Reshaping a nanobody against a penicillinase repressor

The target is a penicillinase repressor from an unclassified Lactobacillus, possibly just one domain of it: MKKLTNGEEEVMIVLWESDKPLSSKGIVDVDTSLKQTVVQSVLRRLLKKGFIKTSGIAYSGPSITREYEPLISEEDYFSNIIPKSALKKVVNNFITNDENEEDLKELYQIFKDKLIEKDQSK

The starting binder is a 118-residue nanobody: EVQLVESGGGLVQPGGSLRLSCAASGYTFSTSIMGWYRQAPGKGREFVAAISDEGSTLYADSVKGRFTISRDNSKNTVYLQMNSLRAEDTAVYYCAAEEDPGLDANYWGQGTQVTVSS

The two are predicted to dock like this:
Amino acid sequence: MKKLTNGEEEVMIVLWESDKPLSSKGIVDVDTSLKQTVVQSVLRRLLKKGFIKTSGIAYSGPSITREYEPLISEEDYFSNIIPKSALKKVVNNFITNDENEEDLKELYQIFKDKLIEKDQSK
Amino acid sequence: EVQLVESGGGLVQPGGSLRLSCAASGYTFSTSIMGWYRQAPGKGREFVAAISDEGSTLYADSVKGRFTISRDNSKNTVYLQMNSLRAEDTAVYYCAAEEDPGLDANYWGQGTQVTVSS
């Protein structure tokens, strides 16, 4: 999986955080620091790289526009580009700073289930 | 030069059918979004139907279930099959093309008149 440019990551973050497909204008409406012409260029590159797909058309008067949604999840992307040694440190930092007990219970169960799986496959 | 040439308009009785065609040239048709718009006398242009290069379609509520848009990339042509026509469908119908998504670039045809009258 290839690392994205900063501009490509900015667009992907908007798409990953959206609960619906977005047009280029929809992306700019969410992150107003972006220029629409830049977003359009970024979307073409993301399509070519296979990070997004078109998911329909919409009428945005007086024009018709495409809508986009992610093909690659946020967690799949970041887990593949971060070195495994750094991932341990990132997870440790998250756990150390997280005040939400439900997050910690969820993570504990994930780790426990994985260790059981690994032990059984030996 | 981009050209969109509509044909198939005419006079038809209520409940009748017409099929509009739009022949396109001067751009890459196979990757464009094609659409139909209409304008009645004294009114603004309104959206009718669109079809993507992937075959996804979109219809205005007023025509849904009665009109069908289709395309034939081998002939660079988009069609609008209009069934169960009503007097309120009377308008000049325009073909439109969106060559590059997100740029709001539109090419327009000259229009073809559709008149629904008893």
């Amino acid at each position: 999986m290839k690392k994205l440019t900063n501009g490509e990551e900015e667009v992907m973050i908007v798409l990953w955080e959206s609960d619906k497909p977005l047009s280029s204008k929809g992306i700019v409406d969410v992150d107003t620091s972006l220029k629409q012409t830049v977003v359009q260029s970024v979307l073409r590159r993301l399509l070519k790289k296979g990070f997004i797909k078109t998911s329909g058309i919409a009428y945005s008067g007086p024009s018709i526009t495409r809508e986009y949604e992610p093909l690659i999840s946020e967690e799949d992307y970041f887990s593949n580009i971060i070195p495994k040694s750094a991932l341990k440190k990132v997870v440790n930092n998250f756990i150390t700073n997280d005040e939400n007990e439900e997050d910690l219970k969820e993570l504990y169960q994930i780790f426990k289930d994985k260790l059981i799986e690994k032990d059984q496959s030996k | 030069e981009v050209q969109l040439v509509e044909s198939g308009g005419g006079l038809v009785q209520p409940g009748g059918s017409l099929r509009l065609s739009c022949a396109a040239s001067g751009y890459t048709f196979s990757t464009s979004i094609m659409g139909w718009y209409r304008q009645a006398p004294g009114k603004g242009r309104e959206f009718v139907a669109a079809i993507s290069d992937e075959g996804s379609t979109l219809y205005a509520d007023s025509v849904k279930g009665r009109f069908t848009i289709s395309r034939d990339n081998s002939k660079n042509t988009v069609y609008l099959q209009m069934n169960s026509l009503r007097a309120e469908d009377t308008a000049v119908y325009y073909c439109a093309a969106e060559e590059d998504p997100g740029l709001d670039a539109n090419y327009w045809g000259q229009g073809t008149q559709v008149t629904v009258s008893s």

The site lies mainly on the target's strands from Thr54 to Tyr68, with a helix carrying Gln40, Arg44 and Leu47 alongside. Initially, the binder's Ile33, Phe47, Ala50 and Leu58 cover a greasy patch formed by target Ile57, Tyr59 and Ile64, while its Asp53 makes a salt bridge with target Arg66. Numbering runs sequentially along each chain, without an antibody scheme. All structures and binding outcomes here are computed, and none has been checked by experiment.

Each candidate is built on the current lead and compared with it. Substitutions are always in the binder.

What does Asp100Met do in CDR3? Computed binding goes down, and no reliable pose emerges. The binder's Asp100 only grazes target Arg44, but methionine removes a negative charge near that arginine, which may matter even without close contact.

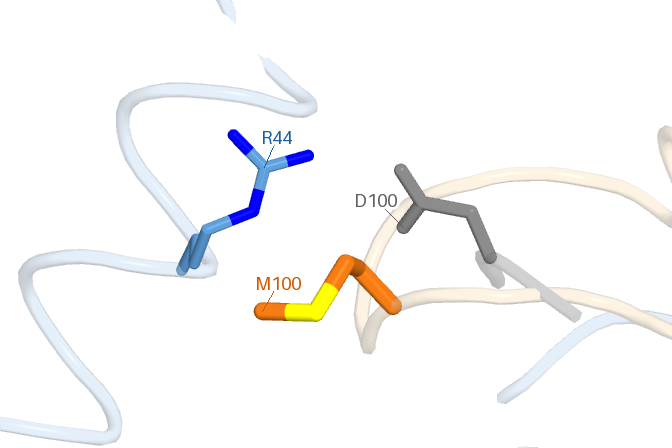
Asp100Met near target Arg44, with the old side chain in gray, the new one in orange and target residues in blue. Here and below, any dashes link polar atoms that lie close in one sampled model; the text follows the consensus of the predictions, so the two can differ.

How do Ser52Asn, Leu58Tyr, Pro101Asp and Asp104Glu fare together? Computed binding drops sharply. In the lead, binder Ser52 and Leu58 rest on target Ile57, with the leucine also covering Ala58 and Tyr59. Binder Pro101 lies against target Arg66, and Asp104 brushes target Ser63. Several packing contacts are disturbed at once, and without a dependable pose the cause cannot be singled out.

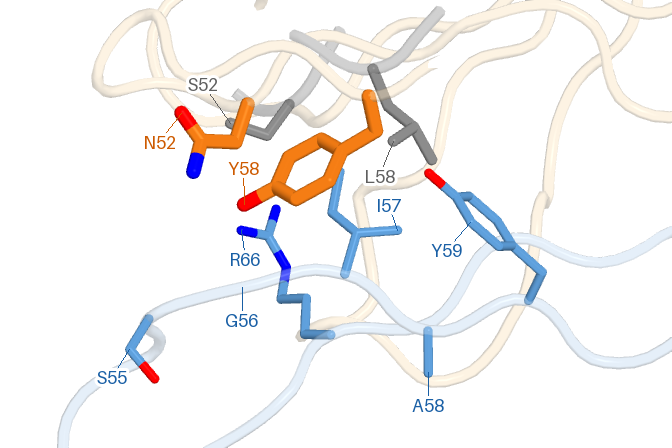
Leu58Tyr and Ser52Asn beside target Ser55 through Tyr59 and Arg66.

What about Gly102Tyr on its own? This sends computed binding down and leaves the pose uncertain. The CDR3 glycine sits lightly against target Gln36, Gln40 and Thr65. A large ring may not fit there, or the loop may need a backbone shape that comes easily only to glycine.

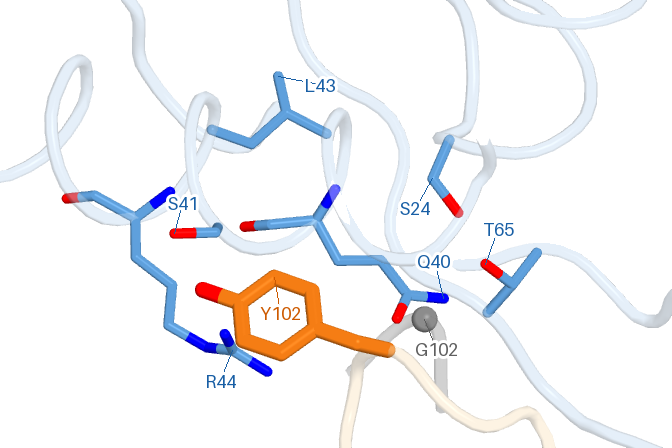
Gly102Tyr laid onto the earlier design's pose, near target Gln40, Arg44 and Thr65.

Where do Ile51Pro and Asp100Pro take the design? Computed binding goes a long way down, with no trustworthy complex. The original residues only skim target Ile57 and Arg44, respectively. Proline restricts the backbone and lacks an amide hydrogen, so the damage could lie in the shape of CDR2 or CDR3.

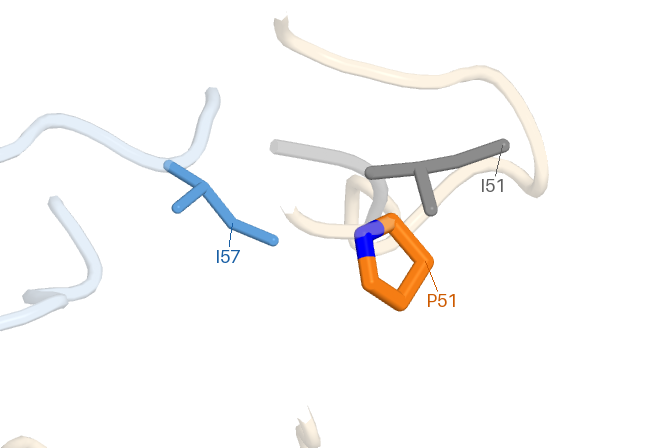
Ile51Pro next to target Ile57.

What comes of Ile33Leu, Ser56Arg, Glu99Arg and Pro101Tyr? Computed binding goes up, and this candidate becomes the current lead. Leu33 in CDR1 keeps isoleucine's contacts with target Ile57, Ile64 and Arg66 and adds Thr65. In CDR2, where serine hardly reached the target, Arg56 hydrogen bonds to the backbone of target Thr54 and lies against Ser55. Tyr101 keeps proline's contact with target Arg66 and extends to Leu47.

Binder position 99 has no steady contact either way, while framework Tyr37 gains hydrogen bonds to the backbone of target Gly61 and Ser63. Longer reach plausibly helps, though this candidate cannot divide the credit.

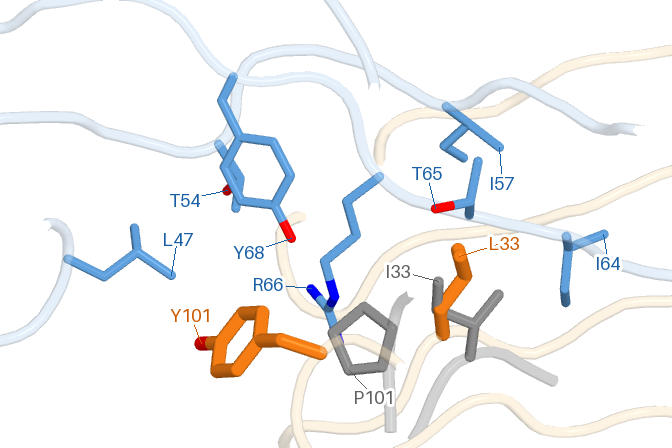
Ile33Leu and Pro101Tyr among target Leu47, Ile57, Ile64, Thr65 and Arg66.

How does the lead respond to Gly102Val with Asn106Leu? Its computed binding goes down. Val102 packs against target Gln40, Arg44 and Tyr68, far more contact than glycine made, and Leu106 trades a hydrogen bond to target Ser63 for packing on Ile64. Elsewhere, binder Ala50 loses target Ile57 and binder Glu54 loses its bond to target Thr54. The new contacts may come at the price of shifting CDR2.

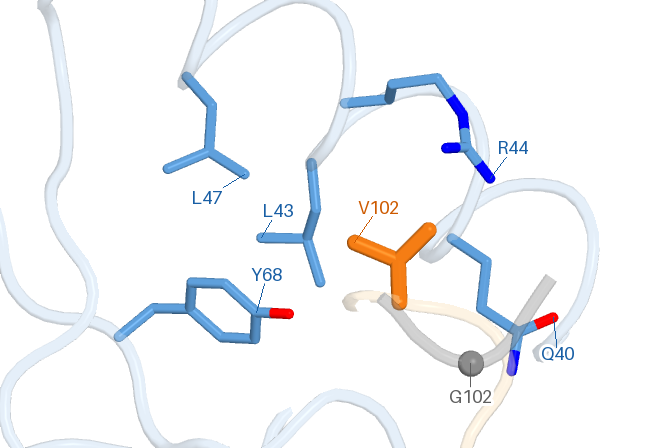
Gly102Val with target Gln40, Leu43, Arg44, Leu47 and Tyr68.

What happens with Leu33Pro and Tyr101Thr? There is a steep fall in computed binding, and no convincing pose. Leu33 spanned target Ile57 and Ile64 through Arg66, while Tyr101 covered target Leu47 and Arg66. Both replacements are shorter and probably cannot fill those spaces, and proline may also distort CDR1.

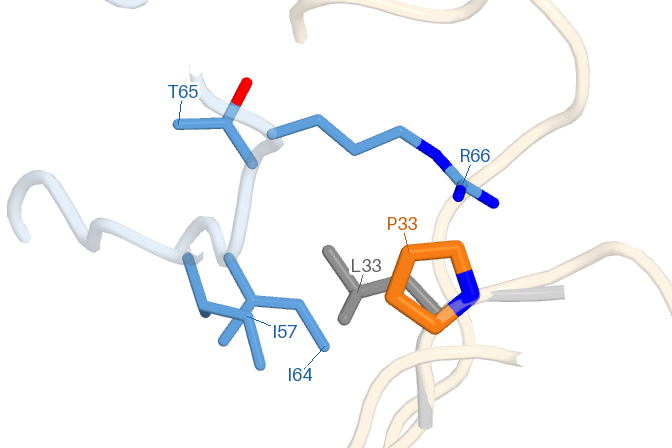
Leu33Pro laid onto the earlier design's pose, facing target Ile57, Ile64, Thr65 and Arg66.

And Leu33Ile paired with Asp100Thr? Computed binding goes down. Isoleucine gives up the contact with target Thr65. Binder Asp100, which in this lead forms a salt bridge with target Arg44, becomes a neutral residue that hydrogen bonds to target Arg66 instead. Either loss could be responsible, and binder Phe47 also slips off target Ile64.

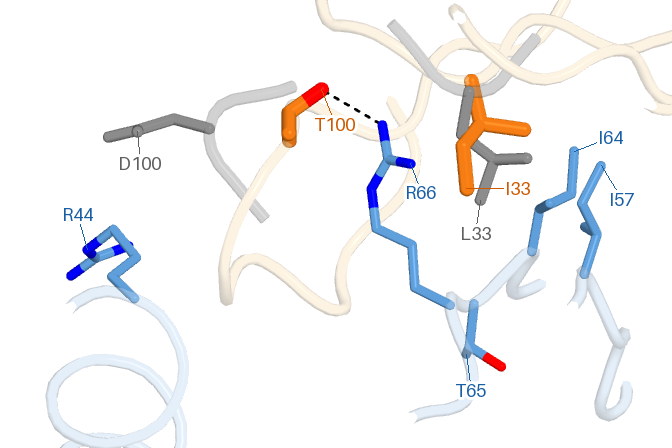
Leu33Ile and Asp100Thr with target Arg44, Ile57, Ile64, Thr65 and Arg66.

What is the effect of Gly35Leu, Asp53Glu, Gly102Thr and Leu103Gln? Together they bring computed binding down. Leu35 gains packing on target Ile64, Glu53 keeps the salt bridge to target Arg66, and Thr102 hydrogen bonds to target Gln40. Gln103 abandons leucine's contacts with target Gln40, Ser41 and Arg44. Meanwhile binder Leu33 loses target Ile64 and Thr65, and binder Thr31 loses its backbone bond to Arg66, suggesting that the added bulk displaces CDR1.

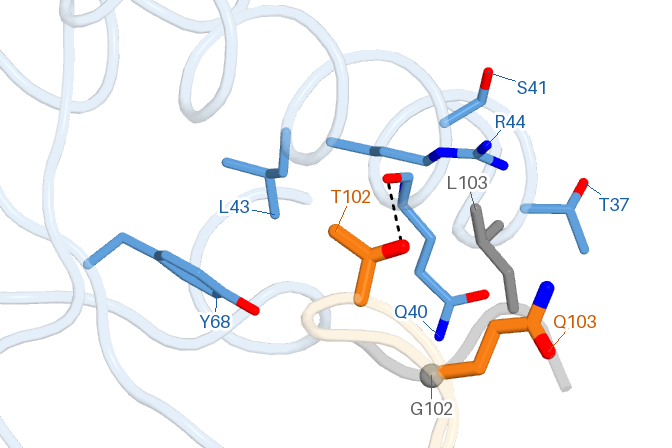
Leu103Gln and Gly102Thr beside target Gln40, Ser41, Leu43 and Arg44.

How does Ser52Asp do alongside Asn106Leu? Up goes computed binding, making this the current lead. Asp52 rests on target Ile57 much as serine did, so its contacts explain little. Leu106 again exchanges the bond to target Ser63 for hydrophobic packing on Ile64. Binder Ala50 also regains Ile64, and binder Tyr37 now bonds to the backbone of target Pro62 and Ile64. Since Leu106 appears in an earlier losing pair, Val102 looks like the liability there, although Asp52 could be making the difference here.

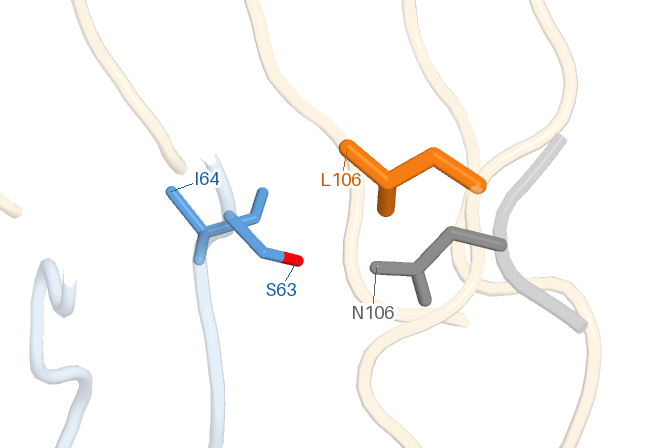
Asn106Leu beside target Ser63 and Ile64.

What does Ala50Leu alone bring? It brings a large drop in computed binding. Leucine touches the same target residues as alanine, Ile57 and Ile64, but its neighbors suffer. Binder Leu33 loses target Thr65, while binder Phe47 loses its packing on Ile64 and Tyr37 its bond to that residue's backbone. Alanine seems to fill this CDR2 space already, so a larger side chain probably wedges the surfaces apart.

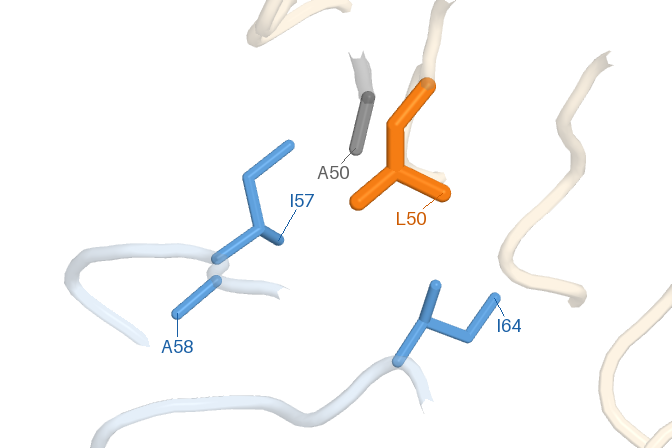
Ala50Leu against target Ile57, Ala58 and Ile64.

What if Arg56Ser restores the original residue? Computed binding goes down steeply. The hydrogen bond to the backbone of target Thr54 and the packing on Ser55 disappear, and binder Tyr101 loses a hydrogen bond to target Arg66. This single substitution shows that Arg56 matters to the prediction, probably because it is long enough to donate a hydrogen bond to the target strand.

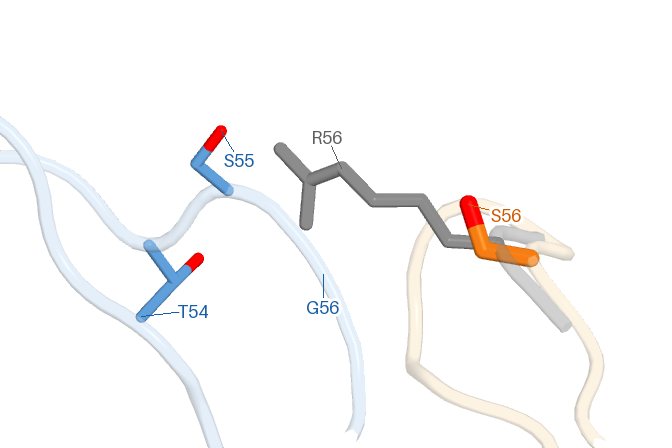
Arg56Ser near target Thr54, Ser55 and Gly56.

How about Ile51Leu, Arg56Ser, Thr57Asp and Gly102Phe in combination? Computed binding ends up far below the lead's. Binder positions 51 and 57 remain at the fringe of target Ile57, and Phe102 adds packing on target Gln40 and Arg44. Ser56 again forfeits the Thr54 bond. That substitution is costly enough alone to account for the result, so little can be said about the others.

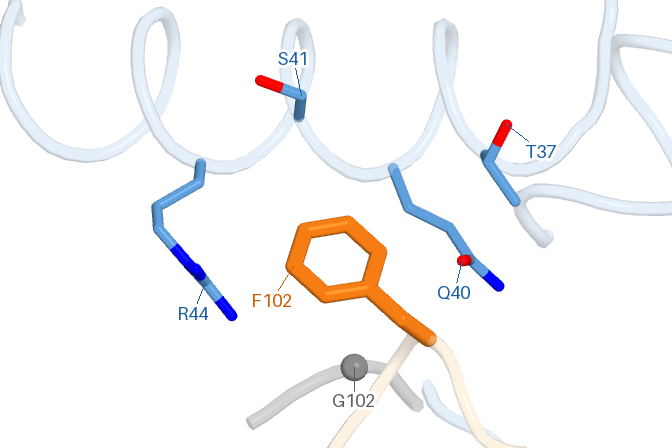
Gly102Phe near target Thr37, Gln40, Ser41 and Arg44, with the old binder laid onto the new pose.

What follows from Leu103Ser? Computed binding goes up, and the serine is carried into the current lead. Leucine packed on target Gln40, whereas serine only brushes Gln40, Ile64 and Thr65. Binder Tyr101 gains a backbone hydrogen bond to target Arg44, though binder Asp104 loses a bond to target Thr65. A smaller residue may let CDR3 settle against the helix, which would fit the bulkier glutamine appearing in a losing candidate.

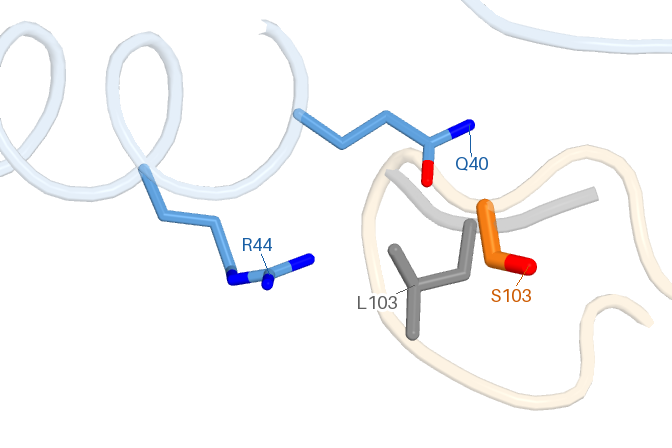
Leu103Ser beside target Gln40 and Arg44.

What do Glu54Asp and Glu98Gly do as a pair? They pull computed binding far down. Binder position 54 scarcely meets target Thr54 in either form, but Glu98 forms a salt bridge with target Arg66 that glycine cannot make. Binder Tyr101 loses its bond to that arginine too. The missing charge partner is the likelier cause, and new backbone bonds from binder Gly102 do not compensate.

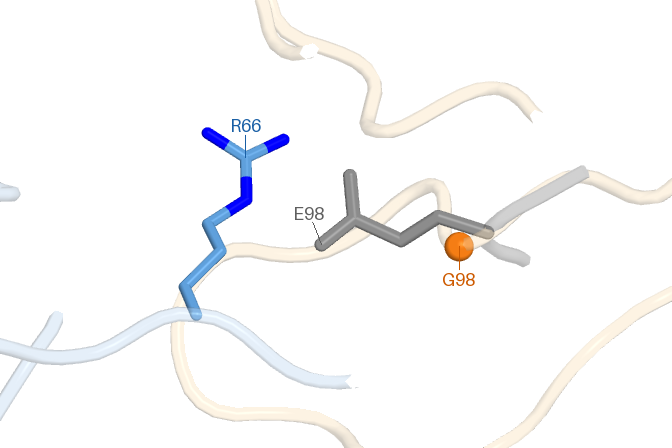
Glu98Gly next to target Arg66.

How does a candidate with Ser32Tyr, Ala50Arg, Arg56Ser and Tyr101Asn behave? Its computed binding plunges, and no pose can be trusted. Ser32 was peripheral to target Arg66, but arginine puts bulk and charge where Ala50 met the target's isoleucines. Arg56's hold on target Thr54 is removed, along with the ring that covered target Leu47, Thr54 and Arg66. Several of these could contribute.

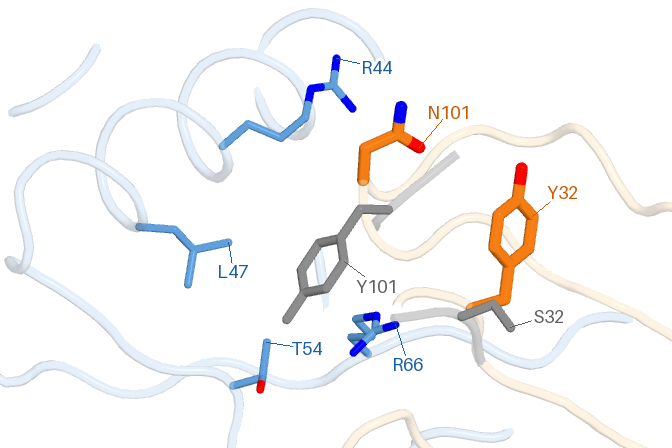
Tyr101Asn and Ser32Tyr laid onto the earlier design's pose, with target Arg44, Leu47, Thr54 and Arg66.

What results from Arg56Asn with Tyr101Pro? Computed binding goes down. Asparagine can donate hydrogen bonds but appears too short to reach target Thr54. Proline packs on target Arg44 while giving up tyrosine's contacts with Leu47, Thr54 and Arg66. Both positions lose reach, and their effects cannot be separated.

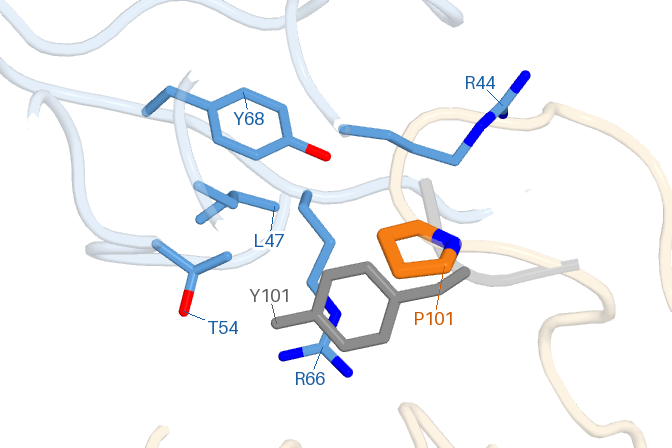
Tyr101Pro among target Arg44, Leu47, Thr54, Arg66 and Tyr68.

The best design overall carries Ile33Leu, Ser52Asp, Ser56Arg, Glu99Arg, Pro101Tyr, Leu103Ser and Asn106Leu. Its computed binding is far above the start's, with moderate confidence in the predicted interface.

Its sequence is: EVQLVESGGGLVQPGGSLRLSCAASGYTFSTSLMGWYRQAPGKGREFVAAIDDEGRTLYADSVKGRFTISRDNSKNTVYLQMNSLRAEDTAVYYCAAERDYGSDALYWGQGTQVTVSS

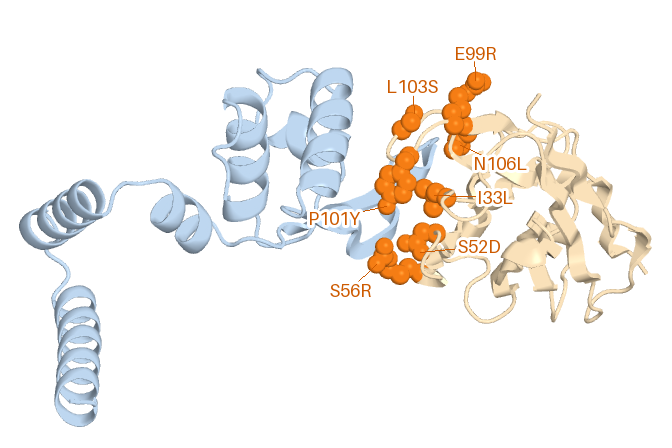
The final complex, with the target in pale blue, the binder in pale orange and side chains that differ from the start as orange spheres.

The predictions favor a close hydrophobic fit over target Ile57, Tyr59 and Ile64, supplied by binder Leu33, Phe47, Leu58 and Leu106 around a small Ala50, with Tyr37 bonding to the target backbone. They favor acidic partners for target Arg66 at binder positions 53 and 98, and a long hydrogen bond donor, arginine, at 56 to reach target Thr54. Tyrosine at 101 appears to suit the gap between target Leu47 and Arg66, although it is never tested alone.

Near target Gln40 and Arg44, the predictions favor Asp100, glycine at 102 and a small residue at 103. They argue against bulk at binder positions 50 and 102, shortening 56, removing the acid at 98 and adding prolines to the loops. Extra contacts are worth little in these models when they unseat the ones that already fit.